The target is an ArsR family transcriptional regulator from Actinomycetes.

Target sequence: MDDVAVALADPVRREILMMLRARPLPVGEIARPFPISRPAISRHLRVLRESGLVRDEPVGRRRLYTLTPEPLGELAGWIARLSAPAGWEHHLDALETEVHRTRRERATGGTAGPAAGPAPHTGHERTEDTA

Starting binder sequence: MSLEEERKRLMKYIYKILEQYLDEKGFEKAVRMAKKIDNEESFDNFAEFLENVKQKHPDAKALKKAMKDLAAYWEKVVDQ

Predicted starting complex, target first:
Amino acid sequence: MDDVAVALADPVRREILMMLRARPLPVGEIARPFPISRPAISRHLRVLRESGLVRDEPVGRRRLYTLTPEPLGELAGWIARLSAPAGWEHHLDALETEVHRTRRERATGGTAGPAAGPAPHTGHERTEDTA
Amino acid sequence: MSLEEERKRLMKYIYKILEQYLDEKGFEKAVRMAKKIDNEESFDNFAEFLENVKQKHPDAKALKKAMKDLAAYWEKVVDQ
């Protein structure tokens, strides 16, 4: 996560990632819209590769860079939690716990009143909770 | 002009520039790297070496242009 955050802190690297979202590209094409040198672009690509956000492979005499977005997932999750309203995280956890508890009680013959039976479960044989 | 003639002219010019900035050991390394260029990785290794020389020498306008010409040459090579 720290390597991904560092890689994203640079606006050139962010633009490179957006270019690669469209298709794999060689260094020459990646460098074309930027006013900086090709070796400077190659250094940015090295930082991106080391963070896991791109991979590269030789194709003939060229080397193609491809976006590998999987490492973004952890950072995106953390950003979502950070930007949630105060107390929202506790409220969400409570909802998840309630859903799991309710399903377990129906499956194990919990303390529910007259609906303790399988009634809502009726449409879903082996797939379903208490039916 | 053929791509081989273009390569010869570019490298002769680049070596002339590098003699102004590199000691004999550094120049010999530059020549060895240039002779090993066979693919985009080896080209980019040499291009990065030149970038490091340029960064160490603020008066490197001739090297900056030569590096642009070398990159344009390389794009012609990979398009074949």

All structures and effects on binding described here are inferred by computation, and none has been observed in an experiment.

## Design 1: Asp38His

What happens when the binder's loop residue Asp38, which only grazes the target's Arg61, becomes histidine?

The design is predicted to bind more weakly than the starting binder, and it cannot be placed reliably on the target. Losing a negative charge near an arginine may matter, although so faint a contact explains little.

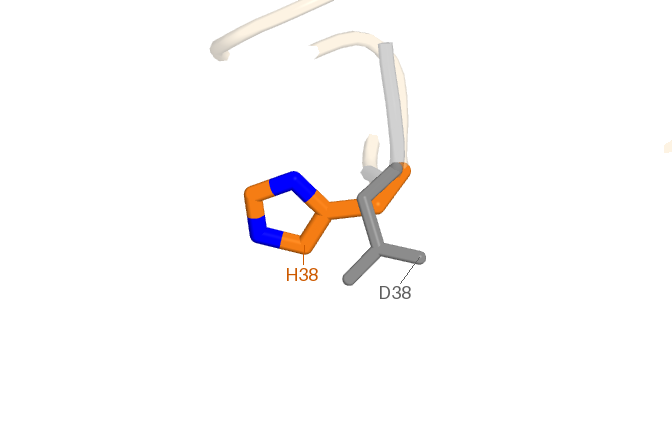
Asp38His has no target residue near enough to draw; throughout the close-ups, old side chains are gray, new ones orange and target residues blue. In every panel, a dashed line is a polar contact in that particular model; the description keeps to bonds found in a majority of the models.

## Design 2: Glu48Arg and Gln55Asn

In the binder's third helix, Glu48 forms salt bridges with the target's Arg43 and Arg46, while Gln55 brushes Arg43. How does the starting binder respond to Glu48Arg with Gln55Asn?

It underperforms in silico, with no dependable bound structure. A positive side chain facing these arginines probably repels them, but the effects of the two mutations cannot be separated.

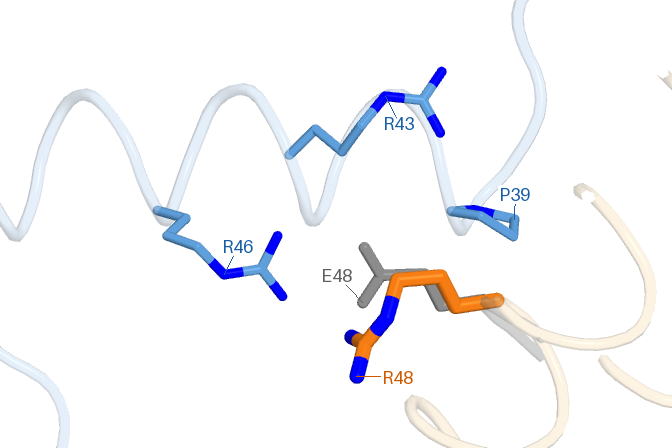
Glu48Arg is shown with the target's Pro39, Arg43 and Arg46.

## Design 3: Glu48Gln and Val77Ala

The binder's Glu48 pairs with the target's Arg43 and Arg46, and Val77, in the fourth helix, rests against the target's Arg61. What follows from combining Glu48Gln and Val77Ala?

This design is predicted to bind much more tightly than the starting binder and becomes the best design so far, so both mutations carry forward. Gln48 trades the salt bridges for a hydrogen bond to Arg43, while the binder's Asn52 loses its hydrogen bond to that arginine. Ala77 makes a backbone hydrogen bond to Arg61. The binder's Asp38 gains one too, and its Asn39 and Trp74 now pack against Arg61.

The smaller side chain at position 77 may let this target loop settle closer to the binder. Neither mutation is tested alone, however, so the credit belongs to the pair.

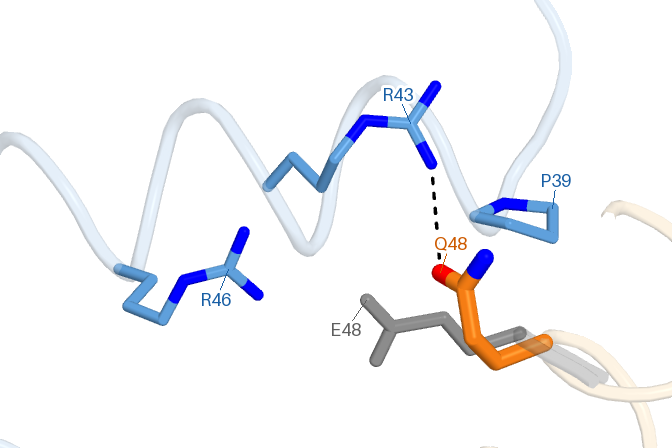
Glu48Gln appears beside the target's Pro39, Arg43 and Arg46.

## Design 4: Asp44Glu

Asp44, in the binder's third helix, makes a salt bridge with the target's Arg38. What does Asp44Glu do, keeping the charge while adding a methylene group?

Predicted binding is much weaker than for the best design so far. Glu44 lies against the target's Val27 and no longer pairs with Arg38. The longer side chain seems to carry its carboxylate out of position, which suggests that reach matters here as well as charge.

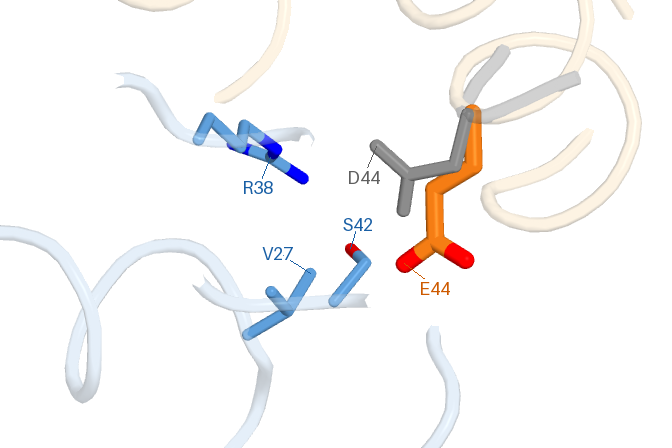
Asp44Glu is drawn with the target's Val27, Arg38 and Ser42.

## Design 5: Trp74Glu

Trp74, in the binder's fourth helix, lies against the target's Arg61. How does Trp74Glu, an acid in place of the aromatic ring, compare?

The design underperforms the best design so far by a wide margin in silico, and its placement is uncertain. Glutamate could in principle pair with arginine, but it lacks tryptophan's broad surface. That surface may support Arg61 or help hold the binder's own helices together.

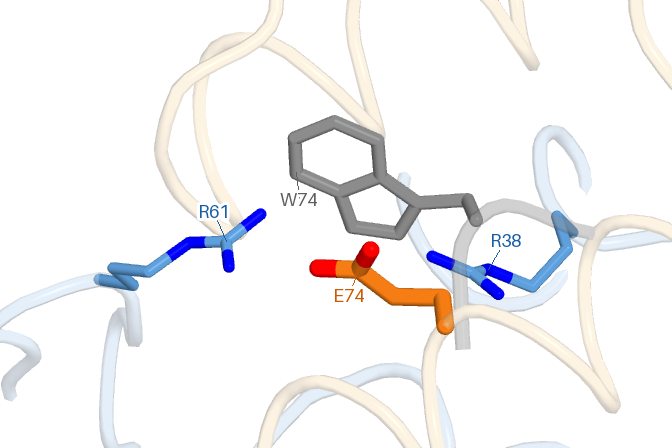
Trp74Glu is shown with the target's Arg38 and Arg61.

## Design 6: Glu40Ile and Phe43Tyr

Glu40, in the binder's third helix, forms salt bridges with the target's Arg38 and Arg62 and packs against Arg62. It also hydrogen bonds to the backbone of the target's Arg63 and, through its own backbone, to that of Arg61. The binder's Phe43 leans on Arg38. What comes of Glu40Ile together with Phe43Tyr?

The pair is predicted to bind far more weakly than the best design so far, and no trustworthy complex emerges. Isoleucine cannot make salt bridges or side-chain hydrogen bonds, and tyrosine adds a hydroxyl near Arg38. Either change could be responsible.

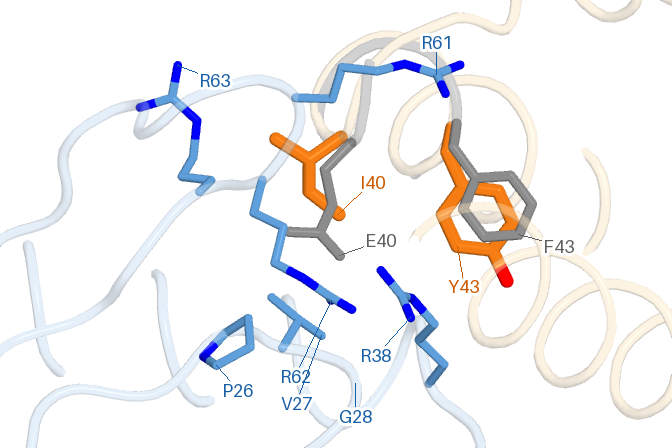
Glu40Ile and Phe43Tyr are laid onto the earlier design's pose, near target residues including Arg38, Arg61, Arg62 and Arg63.

## Design 7: Gln55Met and Glu75Lys

The binder's Gln55 makes only glancing contact with the target's Arg43, whereas Glu75, in the fourth helix, bridges the target's Arg38 and Arg62. What is the effect of Gln55Met plus Glu75Lys?

In silico, the design falls far below the best design so far and has no reliable docked position. Reversing a charge between arginines is the likelier cause, though the methionine may contribute.

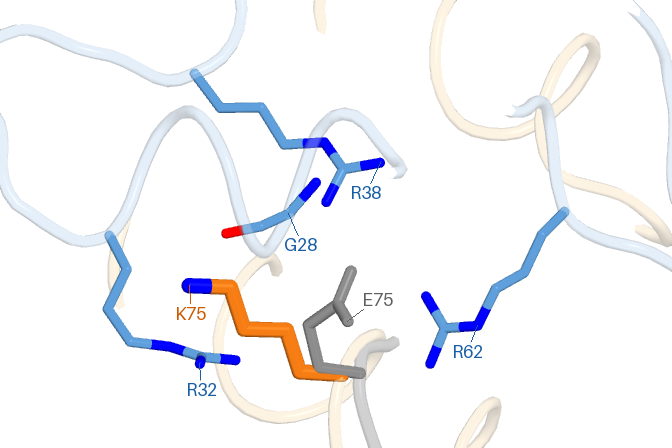
Glu75Lys is overlaid on the earlier design's pose, with the target's Gly28, Arg32, Arg38 and Arg62.

## Design 8: Asp79Tyr

Near the end of the binder's fourth helix, Asp79 forms a salt bridge with the target's Arg62. How does Asp79Tyr fare?

Much weaker binding is predicted than for the best design so far, and the arrangement of the complex is left in doubt. An aromatic ring can stack against arginine, but here it apparently cannot replace a compact, negatively charged partner.

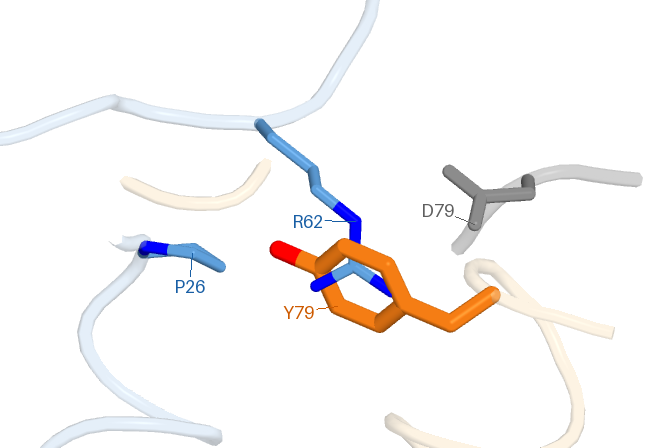
Asp79Tyr is placed on the earlier design's pose, beside the target's Pro26 and Arg62.

## Design 9: Phe43Tyr

The binder's Phe43 packs against the target's Arg38. What does Phe43Tyr do on its own?

It strongly underperforms the best design so far in silico, again without a credible bound structure. The added hydroxyl may crowd the site or be buried without a partner. Because this mutation alone is enough for a large predicted loss, design 6 says little about isoleucine at position 40.

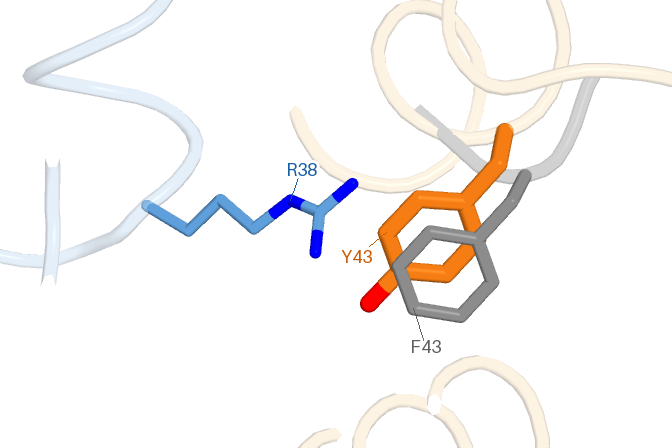
Phe43Tyr is shown next to the target's Arg38.

## Design 10: Phe43Met and Asp44Asn

The binder's Phe43 and Asp44 both engage the target's Arg38, one by packing and the other by a salt bridge. What happens with Phe43Met and Asp44Asn together?

The design is predicted to bind much more weakly than the best design so far and cannot be positioned with confidence. Methionine stays hydrophobic but gives up the flat ring, while asparagine keeps aspartate's size but gives up its charge. Both plausibly loosen the hold on Arg38, in unknown proportions.

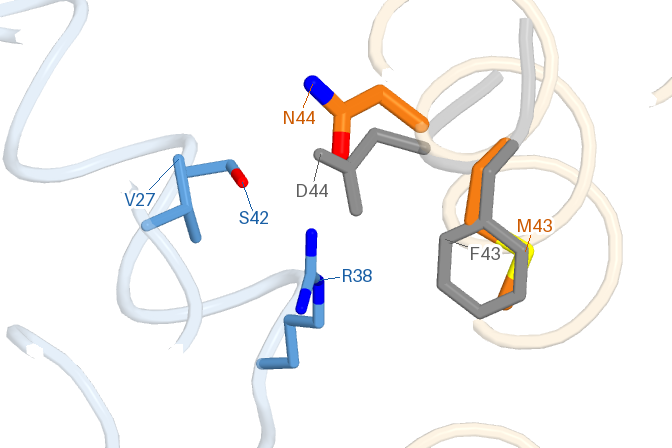
Phe43Met and Asp44Asn are superimposed on the earlier design's pose, with the target's Val27, Arg38 and Ser42.

## Design 11: Glu75Gln

The binder's Glu75 pairs with the target's Arg38 and Arg62. How does Glu75Gln, a neutral residue of nearly the same shape, perform?

It underperforms the best design so far by a large margin in silico, and no convincing complex forms. Since the shape hardly changes, the negative charge is probably what this site needs. That reading also fits the result with lysine in design 7.

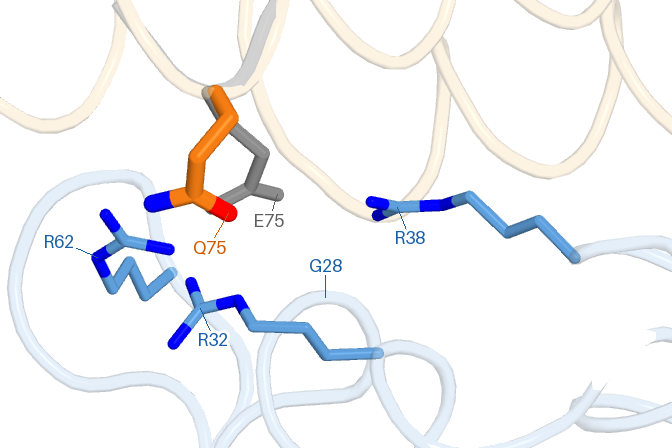
Glu75Gln is set on the earlier design's pose, with the target's Gly28, Arg32, Arg38 and Arg62.

## Design 12: Glu41Ser

Glu41, in the binder's third helix, makes a salt bridge with the target's Arg63. What changes with Glu41Ser?

Binding is predicted to be weaker than for the best design so far. Ser41 still reaches Arg63, now through a hydrogen bond. A neutral hydroxyl seems to make up only part of the attraction that the carboxylate supplies.

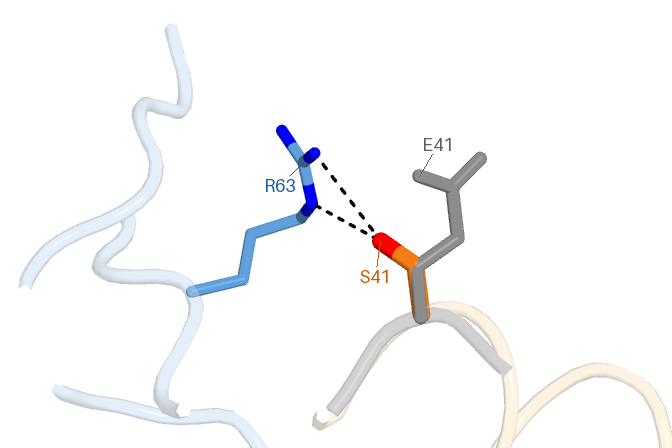
Glu41Ser is drawn with the target's Arg63.

## Design 13: Glu40Asp

The binder's Glu40 bridges the target's Arg38 and Arg62, packs on Arg62, and hydrogen bonds to the backbones of Arg61 and Arg63. What results from shortening it with Glu40Asp?

This design outperforms the best design so far in silico and takes its place, so Asp40 is kept. The salt bridge with Arg62 disappears, but the one with Arg38 remains, as do the packing and the hydrogen bonds. Elsewhere, the binder's Glu75 gains contact with the target's Gly28, and Trp74 no longer packs on Arg61.

The shorter acid may fit more snugly against the target's backbone, though the contacts alone do not explain the gain.

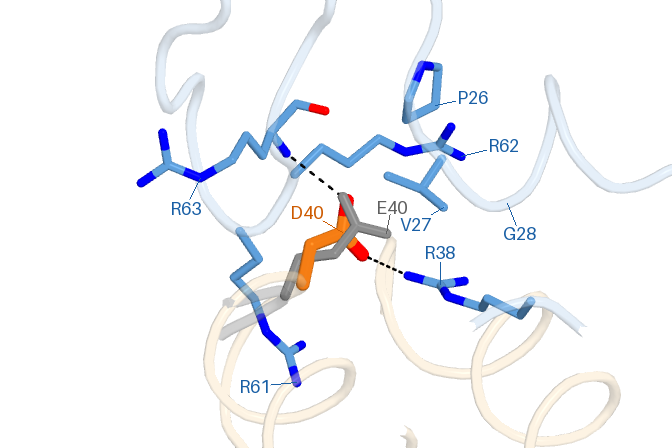
Glu40Asp is shown among the target's Pro26, Val27, Gly28, Arg38, Arg61, Arg62 and Arg63.

## Design 14: Asp40Pro

The binder's Asp40 now links the target's Arg38 to the stretch from Arg61 to Arg63, partly through its own backbone. How does Asp40Pro affect the complex?

The design is predicted to bind far more weakly than the best design so far, with no reliable placement. Proline has neither a carboxylate nor a backbone NH, so it probably breaks the salt bridge and disrupts the hydrogen bonding.

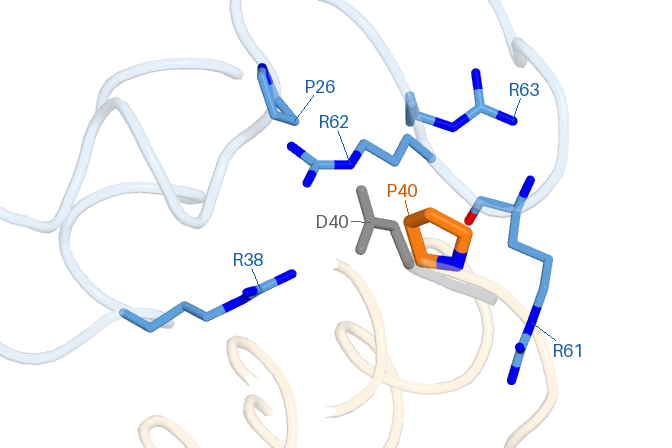
Asp40Pro is laid onto the earlier design's pose, with the target's Pro26, Arg38, Arg61, Arg62 and Arg63.

## Design 15: Asp44Tyr

The binder's Asp44 still pairs with the target's Arg38. What does the aromatic side chain of Asp44Tyr bring?

The design greatly underperforms the best design so far in silico, and how it would sit on the target is unclear. Tyrosine is both bulky and uncharged. Taken with the glutamate and the asparagine-containing designs, this suggests that position 44 needs a side chain that is short and acidic.

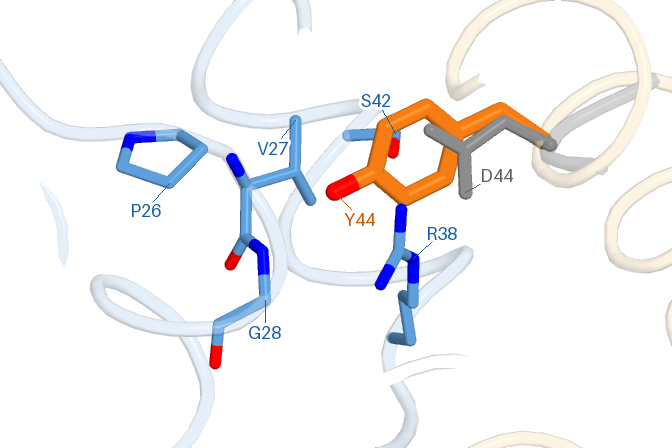
Asp44Tyr is overlaid on the earlier design's pose, near target residues including Val27, Arg38 and Ser42.

## Design 16: Ala77Asp

In the best design so far, Ala77 of the binder's fourth helix now has only marginal contact with the target's Arg61. What does Ala77Asp do there?

The design is predicted to bind more tightly, and the mutation is kept. Asp77 forms a salt bridge and a backbone hydrogen bond with Arg61. A short acid likely suits this spot because it offers the arginine a charged partner, which neither valine nor alanine can do.

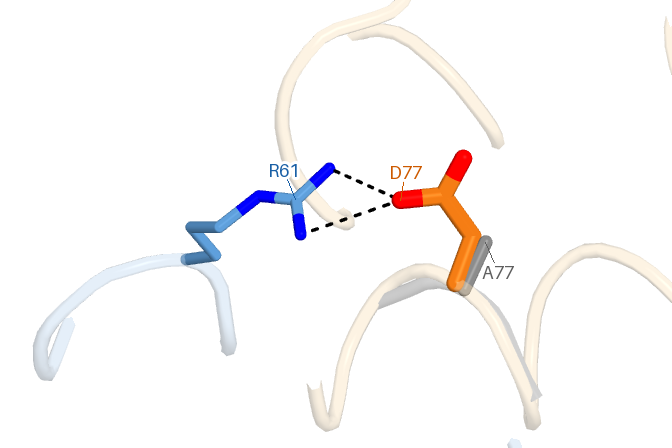
Ala77Asp is shown with the target's Arg61.

## What the target wants

The best design overall is design 16, which carries Glu40Asp, Glu48Gln and Ala77Asp (Val77Asp relative to the start). It far outperforms the starting binder in silico, and its interface is predicted with confidence.

Final binder sequence: MSLEEERKRLMKYIYKILEQYLDEKGFEKAVRMAKKIDNDESFDNFAQFLENVKQKHPDAKALKKAMKDLAAYWEKDVDQ

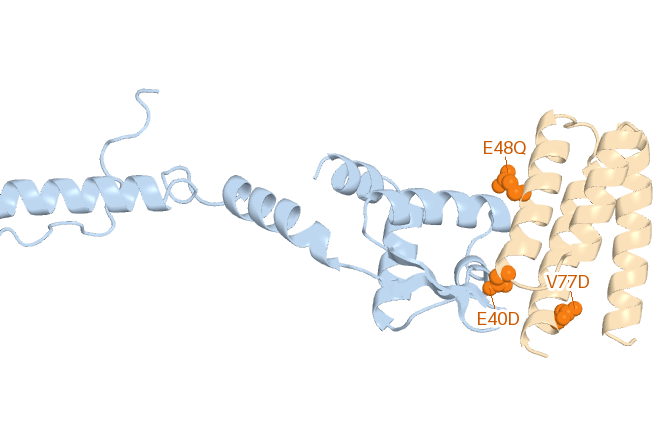
The final complex shows the target in pale blue and the binder in pale orange, with side chains that differ from the start as orange spheres.

The predictions favor acidic side chains placed precisely against an arginine-rich surface. The target's Arg38 is central, forming salt bridges with the binder's Asp40, Asp44 and Glu75 and packing against Phe43. Aspartate is preferred to glutamate at both 40 and 44, position 75 needs its negative charge, and position 43 does best with phenylalanine.

The other anchor is the target's Arg61 to Arg63. Here the predictions favor acids on the binder: Asp77 for Arg61, Glu75 and Asp79 for Arg62, and Glu41 for Arg63. The binder's Asp38 and Asp40 add hydrogen bonds involving the backbone, and Asn39 and Val78 provide packing. Trp74 is worth retaining, although it no longer packs on Arg61 in the final model.

More acid is not always favored. Neutral Gln48 arrives as part of an improved pair and makes no notable contact in the final complex, where the binder's Glu51 engages the target's Ser37, Pro39 and Arg43.

The predictions argue against positive charges facing the arginines and against neutralizing the acids that bridge them. They also disfavor proline at binder position 40, tyrosine at 43, 44 or 79, and glutamate in place of Asp44 or Trp74.